# Fitting a minibinder to an ATP-binding cassette domain

This site poses two chemical problems at once. Its strands offer backbone groups that need hydrogen-bond partners and nonpolar side chains that need cover, while charged and polar residues lie close by. The target is an ATP-binding cassette domain-containing protein from Coriobacteriia, possibly a single domain of it, and the binder is an 83-residue miniprotein.

Target sequence: MENPAFLPSRSGKENLELLASINNRIGSEQIEQVIAMVGLDPHDRRPFKKYSLGMKQRLGIAAAIMESPDIVLLDEPTNALDSSGVTMVKRVVAAQRARGATVVLTCHDREILYELADEVYAMAEGRIQSHMILKGAIKDANHA

Starting binder: NEEEEDDFNVEFAVIRSKMSEEELEELLIKAAKIRRELRKLFRELRKREEEGEEEEEEKERFQALLEFNFNGRPVRFFPSYSQ

Predicted starting complex, target first:
Amino acid sequence: MENPAFLPSRSGKENLELLASINNRIGSEQIEQVIAMVGLDPHDRRPFKKYSLGMKQRLGIAAAIMESPDIVLLDEPTNALDSSGVTMVKRVVAAQRARGATVVLTCHDREILYELADEVYAMAEGRIQSHMILKGAIKDANHA
Amino acid sequence: NEEEEDDFNVEFAVIRSKMSEEELEELLIKAAKIRRELRKLFRELRKREEEGEEEEEEKERFQALLEFNFNGRPVRFFPSYSQ
């Protein structure tokens, strides 16, 4: 299965360069750094269609964070990743928090979800059903 | 079944920074709607590729949904494939 946002015949770096050209805010050096951050080789010339599913997932995470948005949404970012990839996702989320971004993500593995989150919102039929603040998160909210 | 239930019911893990609870709740309502639409569109695109069809308009709509504006701020949304 391929991510339709990426061109199958282009390399990972070429794909990110095409996406970045829409806003023209970052260059090749920043793109190479984010590719390396997600555990990919920024000089890999293979087309995206030859990427393993885990490599495709990593490229998607890179695309989500490469322009340093104030708000990052990740839908199942640990999908197709082994333990080293889950560790990378945790590190990426920590980096977004450190630069002051809001991160919103889903994760079907509840242990990972509760480990990553400061807060959890349960949604049903387009409405918020419940809201939980996790113990570690209260420290940041209470130090006003 | 689980894919359809994910479309209607989802738990969001949130790391909030410099955003009020009210603003966050508005974001999450929008994010849930966009996530549902993206998953539905992705299933439609995958089916058409298996049948040998390619719908450029649907791909453009999918790409437009990956970045949306929330209160003057761009939001980057990147979905993942399930296995």

Every structure and outcome here reflects a prediction model's reading of the interface rather than a laboratory measurement. Each design makes one edit to the running best, initially the starting binder, and is compared with it.

## Design 1: F62L

Problem: Binder Phe62, in helix 3, rests against target Pro4. What happens when it becomes leucine?

Solution: The design is level with the running best by the score, so Phe62 stays. Leucine still packs on Pro4, suggesting that this nonpolar contact needs no aromatic ring.

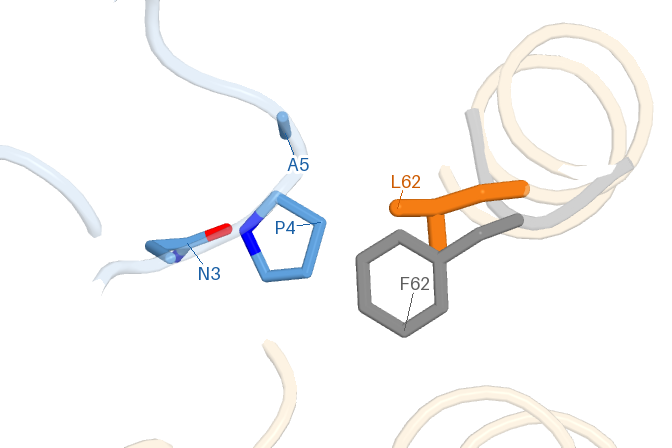
F62L beside target Asn3, Pro4 and Ala5, with the old side chain gray, the new one orange and target residues blue. The close-ups each come from a single predicted structure, whose polar contacts are dashed; a bond that most other predictions lack is treated as absent in the text.

## Design 2: S17P

Problem: Binder Ser17, in a loop, hydrogen-bonds to the backbone of target Gly100 and uses its own backbone to bond with target Thr102. How does proline fare?

Solution: The two are comparable by the score, and serine remains. Proline, with no hydroxyl or backbone NH, loses both bonds and only grazes target Thr102 and Glu119. New packing by binder Val14 and Ile15 may compensate.

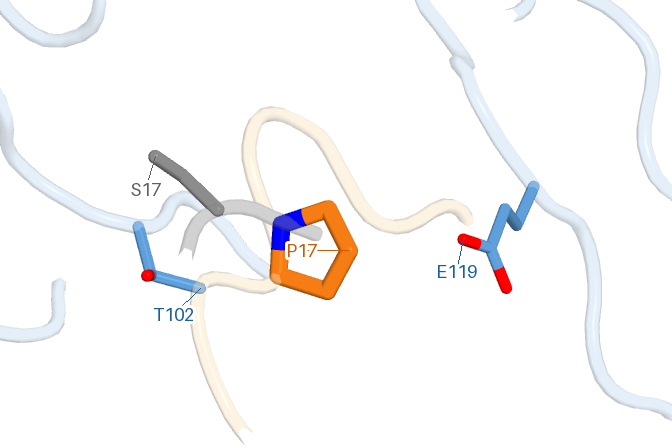
S17P near target Thr102 and Glu119, with the old binder overlaid on the new pose.

## Design 3: F8L

Problem: Binder Phe8, just before strand 1, brushes target Met123, Ala124 and Glu125. What does leucine do here?

Solution: This design is superior by the score and becomes the running best. Leu8 packs on Glu125, and binder Asn9 gains a hydrogen bond to that residue's backbone. Removing the bulky ring probably lets this stretch of chain settle against the target's turn.

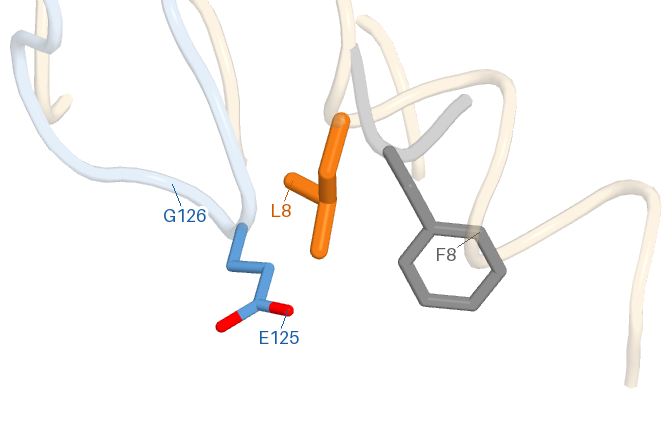
F8L beside target Glu125 and Gly126.

## Design 4: R73Q

Problem: Binder Arg73, in strand 3, lies against target Asp70. What follows from swapping it for neutral glutamine?

Solution: By the score, little changes, and arginine stays. Gln73 makes only glancing contact with target Asp70 and Ile71, so a positive charge seems dispensable here.

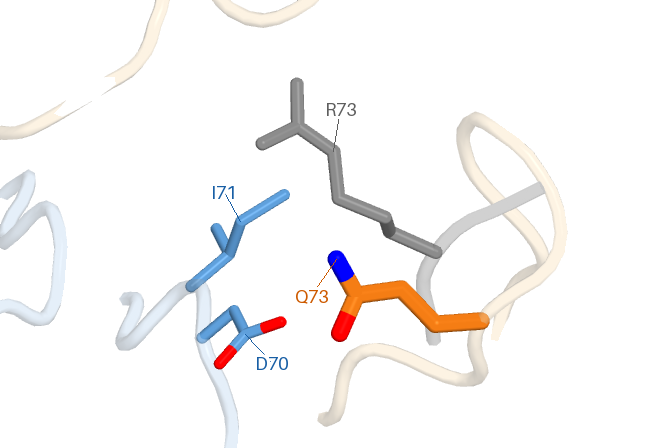
R73Q with target Asp70 and Ile71.

## Design 5: R76S

Problem: Binder Arg76, in strand 3, forms a salt bridge with target Glu67, hydrogen-bonds to the backbone of target Ala63 and packs on target Ala64 and Pro69. Its backbone pairs with target Ile71 and Leu73. How does serine compare?

Solution: Serine is superior by the score, and the running best now carries F8L and R76S. Ser76 keeps the strand pairing and packing, and hydrogen-bonds to the backbone of Ala64 instead. The salt bridge disappears, and binder Glu67 now lies near target Glu67, a like charge. A small polar side chain plausibly fits beside the target's helix well enough to outweigh both costs.

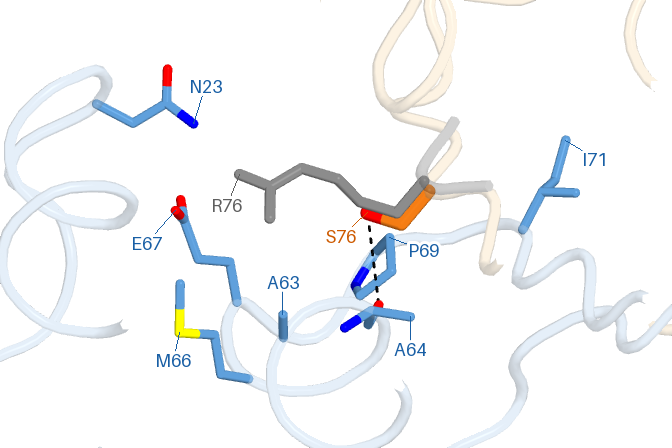
R76S among target residues including Ala63, Ala64, Glu67, Pro69 and Ile71.

## Design 6: E21R

Problem: Binder Glu21, in helix 2, lightly touches target Tyr121 and His131. What does reversing its charge do?

Solution: The result is a tie by the score, leaving Glu21 in place. Arginine packs on His131 and hydrogen-bonds to it, but a bond at the interface's edge competes with water and may be worth little.

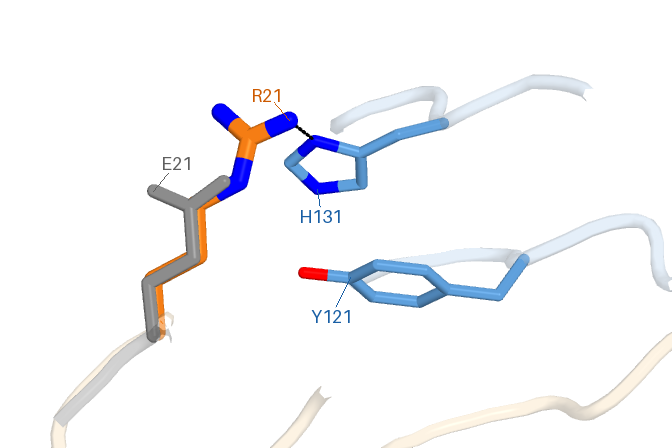
E21R near target Tyr121 and His131.

## Design 7: R73K

Problem: In the running best, binder Arg73 packs on target Asp70 and Ile71. How does lysine perform?

Solution: Lysine is on a par by the score and is not adopted. It keeps both contacts, probably because its long, flexible chain can lie along the target much as arginine's does.

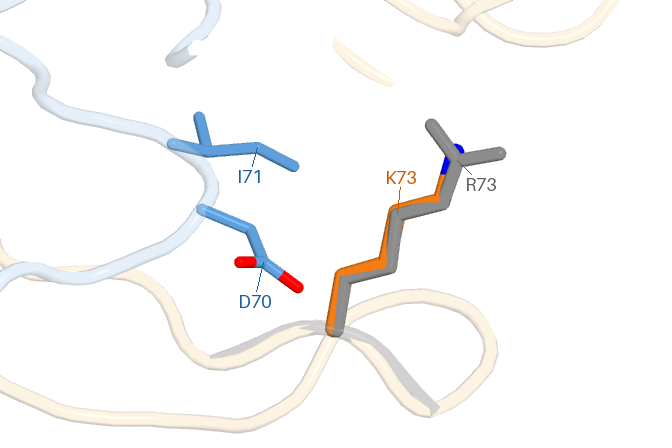
R73K beside target Asp70 and Ile71.

## Design 8: R16K

Problem: Binder Arg16, in the loop after strand 1, forms a salt bridge with target Glu119. What happens with lysine, also positive?

Solution: Neither is superior by the score, so Arg16 stays. Lysine loses the bridge and merely skims target Thr102, Asp118 and Glu119. That ion pair apparently contributes little.

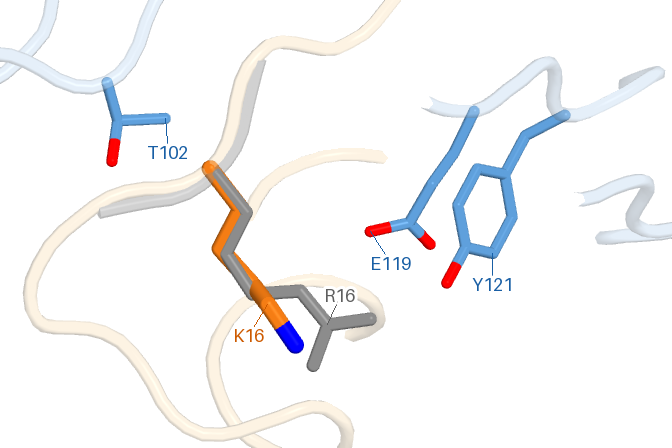
R16K with target Thr102, Glu119 and Tyr121.

## Design 9: L45F

Problem: Binder Leu45, in helix 2, packs on target Met1 and Pro4. What is the effect of phenylalanine?

Solution: The design is inferior by the score, and leucine is retained. Phe45 has no lasting target contact. Binder Phe42 also loses Met1 and Pro4, while binder Phe62 shifts from Pro4 to target Phe6 and Phe48. The larger ring seems to disrupt the nonpolar cluster holding the target's N-terminus.

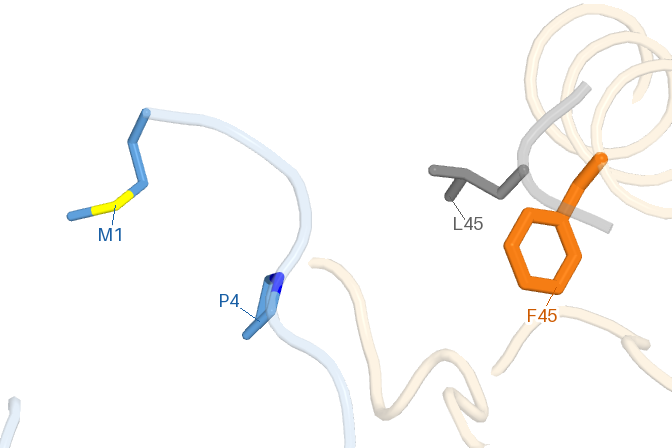
L45F with target Met1 and Pro4.

## Design 10: L8N

Problem: Binder Leu8 packs on target Glu125 and shares a backbone hydrogen bond with it. How does polar asparagine fare?

Solution: It matches the running best by the score, and Leu8 carries forward. The backbone bond survives, though the packing and binder Asn9's bond to Glu125 are lost. With leucine and asparagine alike, modest size may matter more here than hydrophobicity.

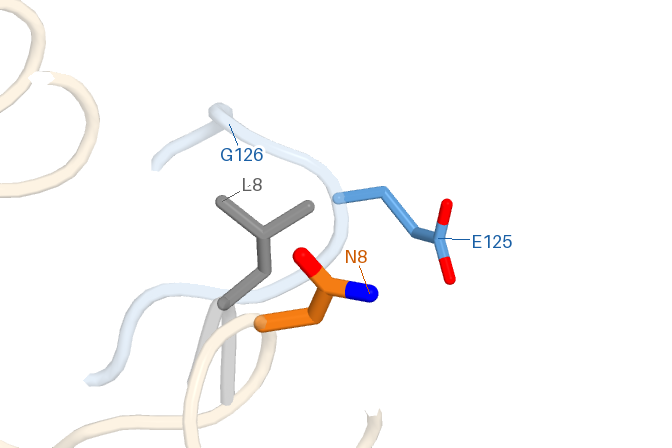
L8N beside target Glu125 and Gly126.

## Design 11: S17E

Problem: Binder Ser17 packs on target Gly100 and hydrogen-bonds to it and to target Thr102. What does glutamate change?

Solution: No real difference emerges by the score, so serine stays. Glu17 loses the bond to Gly100, keeps the one to Thr102, and packs on target Gly100 and Ala101. Since proline is tolerated too, this loop position appears undemanding.

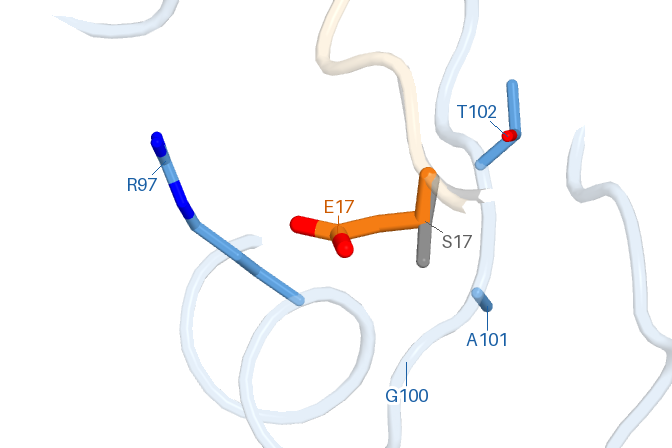
S17E near target Arg97, Gly100, Ala101 and Thr102.

## Design 12: R73D

Problem: Binder Arg73 lies along target Asp70 and Ile71. What happens when it becomes aspartate?

Solution: By the score, this design is far inferior, and it is discarded. Asp73 places a negative charge close to Asp70, and neighboring binder Pro74 loses its backbone hydrogen bonds with Asp70 and Ile71. Repulsion probably pries this end of the strand away. That fits the glutamine and lysine results, as neither brings a negative charge.

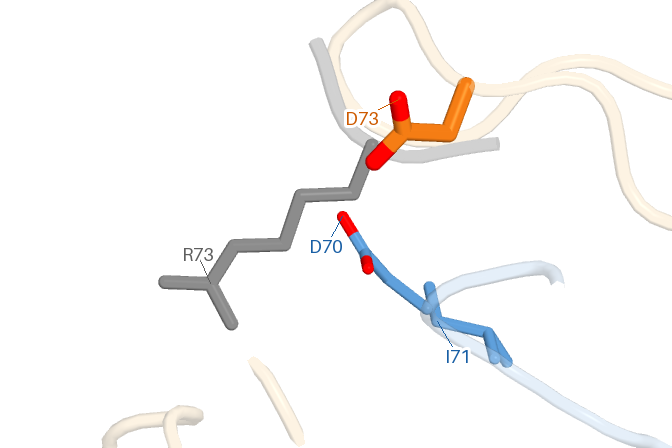
R73D with target Asp70 and Ile71.

## Design 13: P79A

Problem: Binder Pro79, in the loop after strand 3, just reaches target Asp75. How does the more flexible alanine compare?

Solution: The designs are about equal by the score, and proline remains. Alanine's contact with Asp75 is just as faint. Contacts come and go elsewhere, but proline's rigidity does not appear essential.

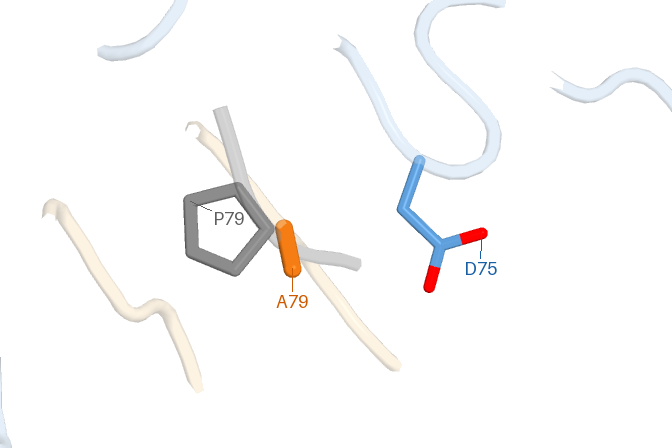
P79A beside target Asp75.

## Design 14: E21V

Problem: Binder Glu21 sits at the fringe of target Tyr121 and His131. What does nonpolar valine do?

Solution: Valine leaves matters unchanged by the score and is not kept. It only brushes Tyr121, and is probably too short to bury much surface.

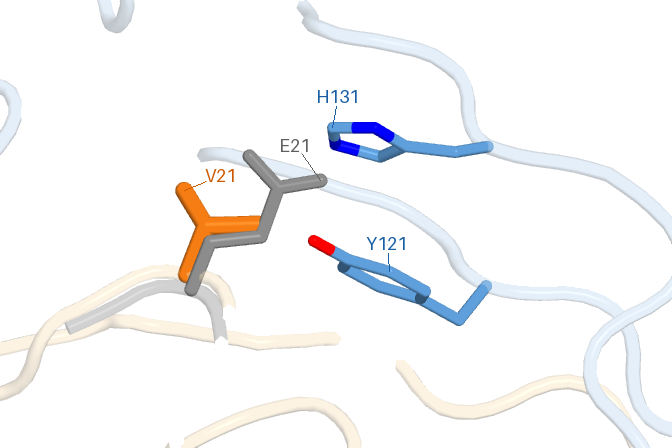
E21V near target Tyr121 and His131.

## Design 15: E21Y

Problem: Binder Glu21 has only slight contact with target Tyr121 and His131. What is the effect of aromatic tyrosine?

Solution: This design draws level by the score, so Glu21 stays. Tyr21 packs on target Tyr121 and Ile128, while binder Leu8, Asn9 and Val10 each lose a contact. These changes may cancel, or the position may simply matter little, as arginine and valine suggest.

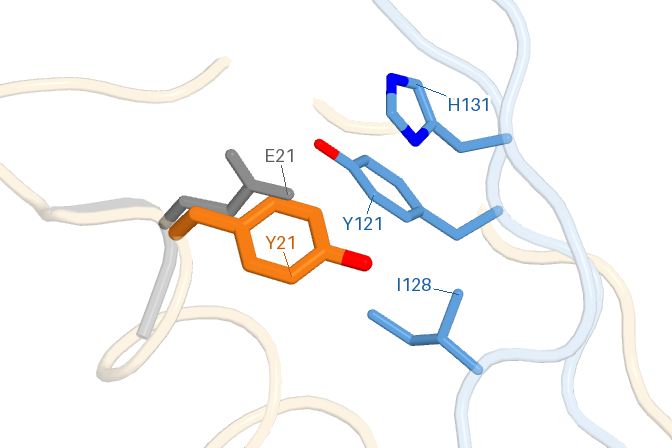
E21Y with target Tyr121, Ile128 and His131.

## Design 16: E11W

Problem: Binder Glu11, in strand 1, forms a salt bridge with target Arg110 and packs on target Val120 and Ala122. How does tryptophan fare?

Solution: Tryptophan is equivalent by the score and is not carried forward. It keeps the packing and adds contact with Arg110 and target Tyr114, so extra buried surface plausibly offsets the lost salt bridge.

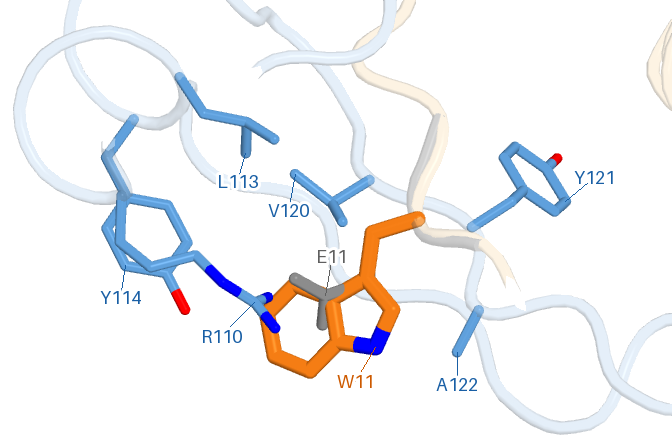
E11W among target residues including Arg110, Tyr114, Val120 and Ala122.

## Design 17: R39K

Problem: Binder Arg39, in helix 2, forms a salt bridge with target Asp75. What follows from a change to lysine?

Solution: By the score the two are much the same, and arginine stays. Lys39 hardly reaches Asp75. Binder Arg35 also pairs with that aspartate, which may make a second bridge redundant.

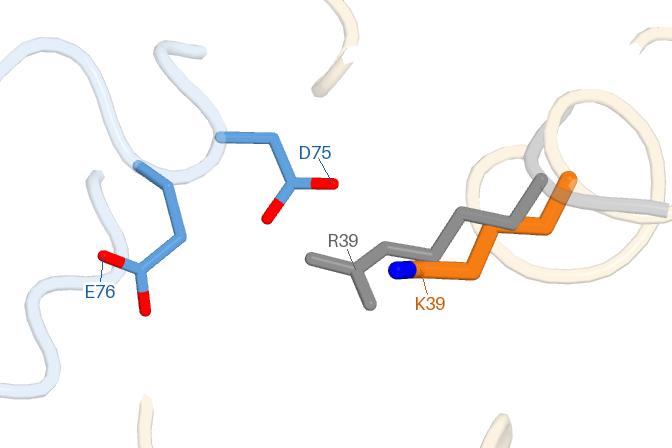
R39K near target Asp75 and Glu76.

## The overall best design

The best design carries F8L and R76S. It is far superior to the starting binder by the score, and its interface is predicted with confidence.

Final binder: NEEEEDDLNVEFAVIRSKMSEEELEELLIKAAKIRRELRKLFRELRKREEEGEEEEEEKERFQALLEFNFNGRPVSFFPSYSQ

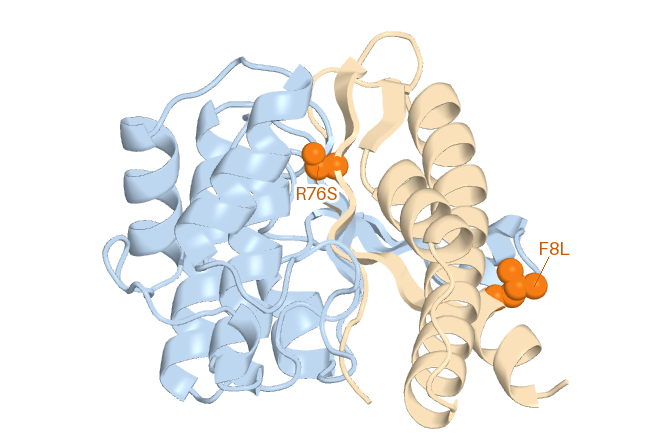
The whole final complex, with the target pale blue, the binder pale orange and side chains that differ from the start as orange spheres.

## What this target wants from a binder

The predictions favor two binder strands that pair with the target's backbone. Binder residues 10 to 15 run between target Val103 to Leu105 and Asp118 to Met123, while binder residues 74 to 78 pair with target Asp70 to Asp75. Nonpolar binder Val10, Phe12, Ile15, Leu28, Val75 and Phe78 supply packing, and binder Arg35 pairs with target Asp75. These side chains are never edited, so their roles are inferred from modelled contacts alone.

Among the edited binder positions, the predictions favor serine over arginine at 76 and a medium-sized leucine or asparagine over phenylalanine at 8. Position 45 does better with leucine, which joins binder Phe42 and Phe62 around target Pro4. Position 73 accepts arginine, lysine or glutamine. Binder positions 11, 16, 17, 21, 39, 62 and 79 tolerate the substitutions tried, and the extra contacts some of these bring yield no predicted gain.

The features to avoid are aromatic bulk at binder positions 8 and 45, arginine at 76 despite its salt bridge, and above all aspartate at 73, where it faces target Asp70 and the modelled strand pairing frays.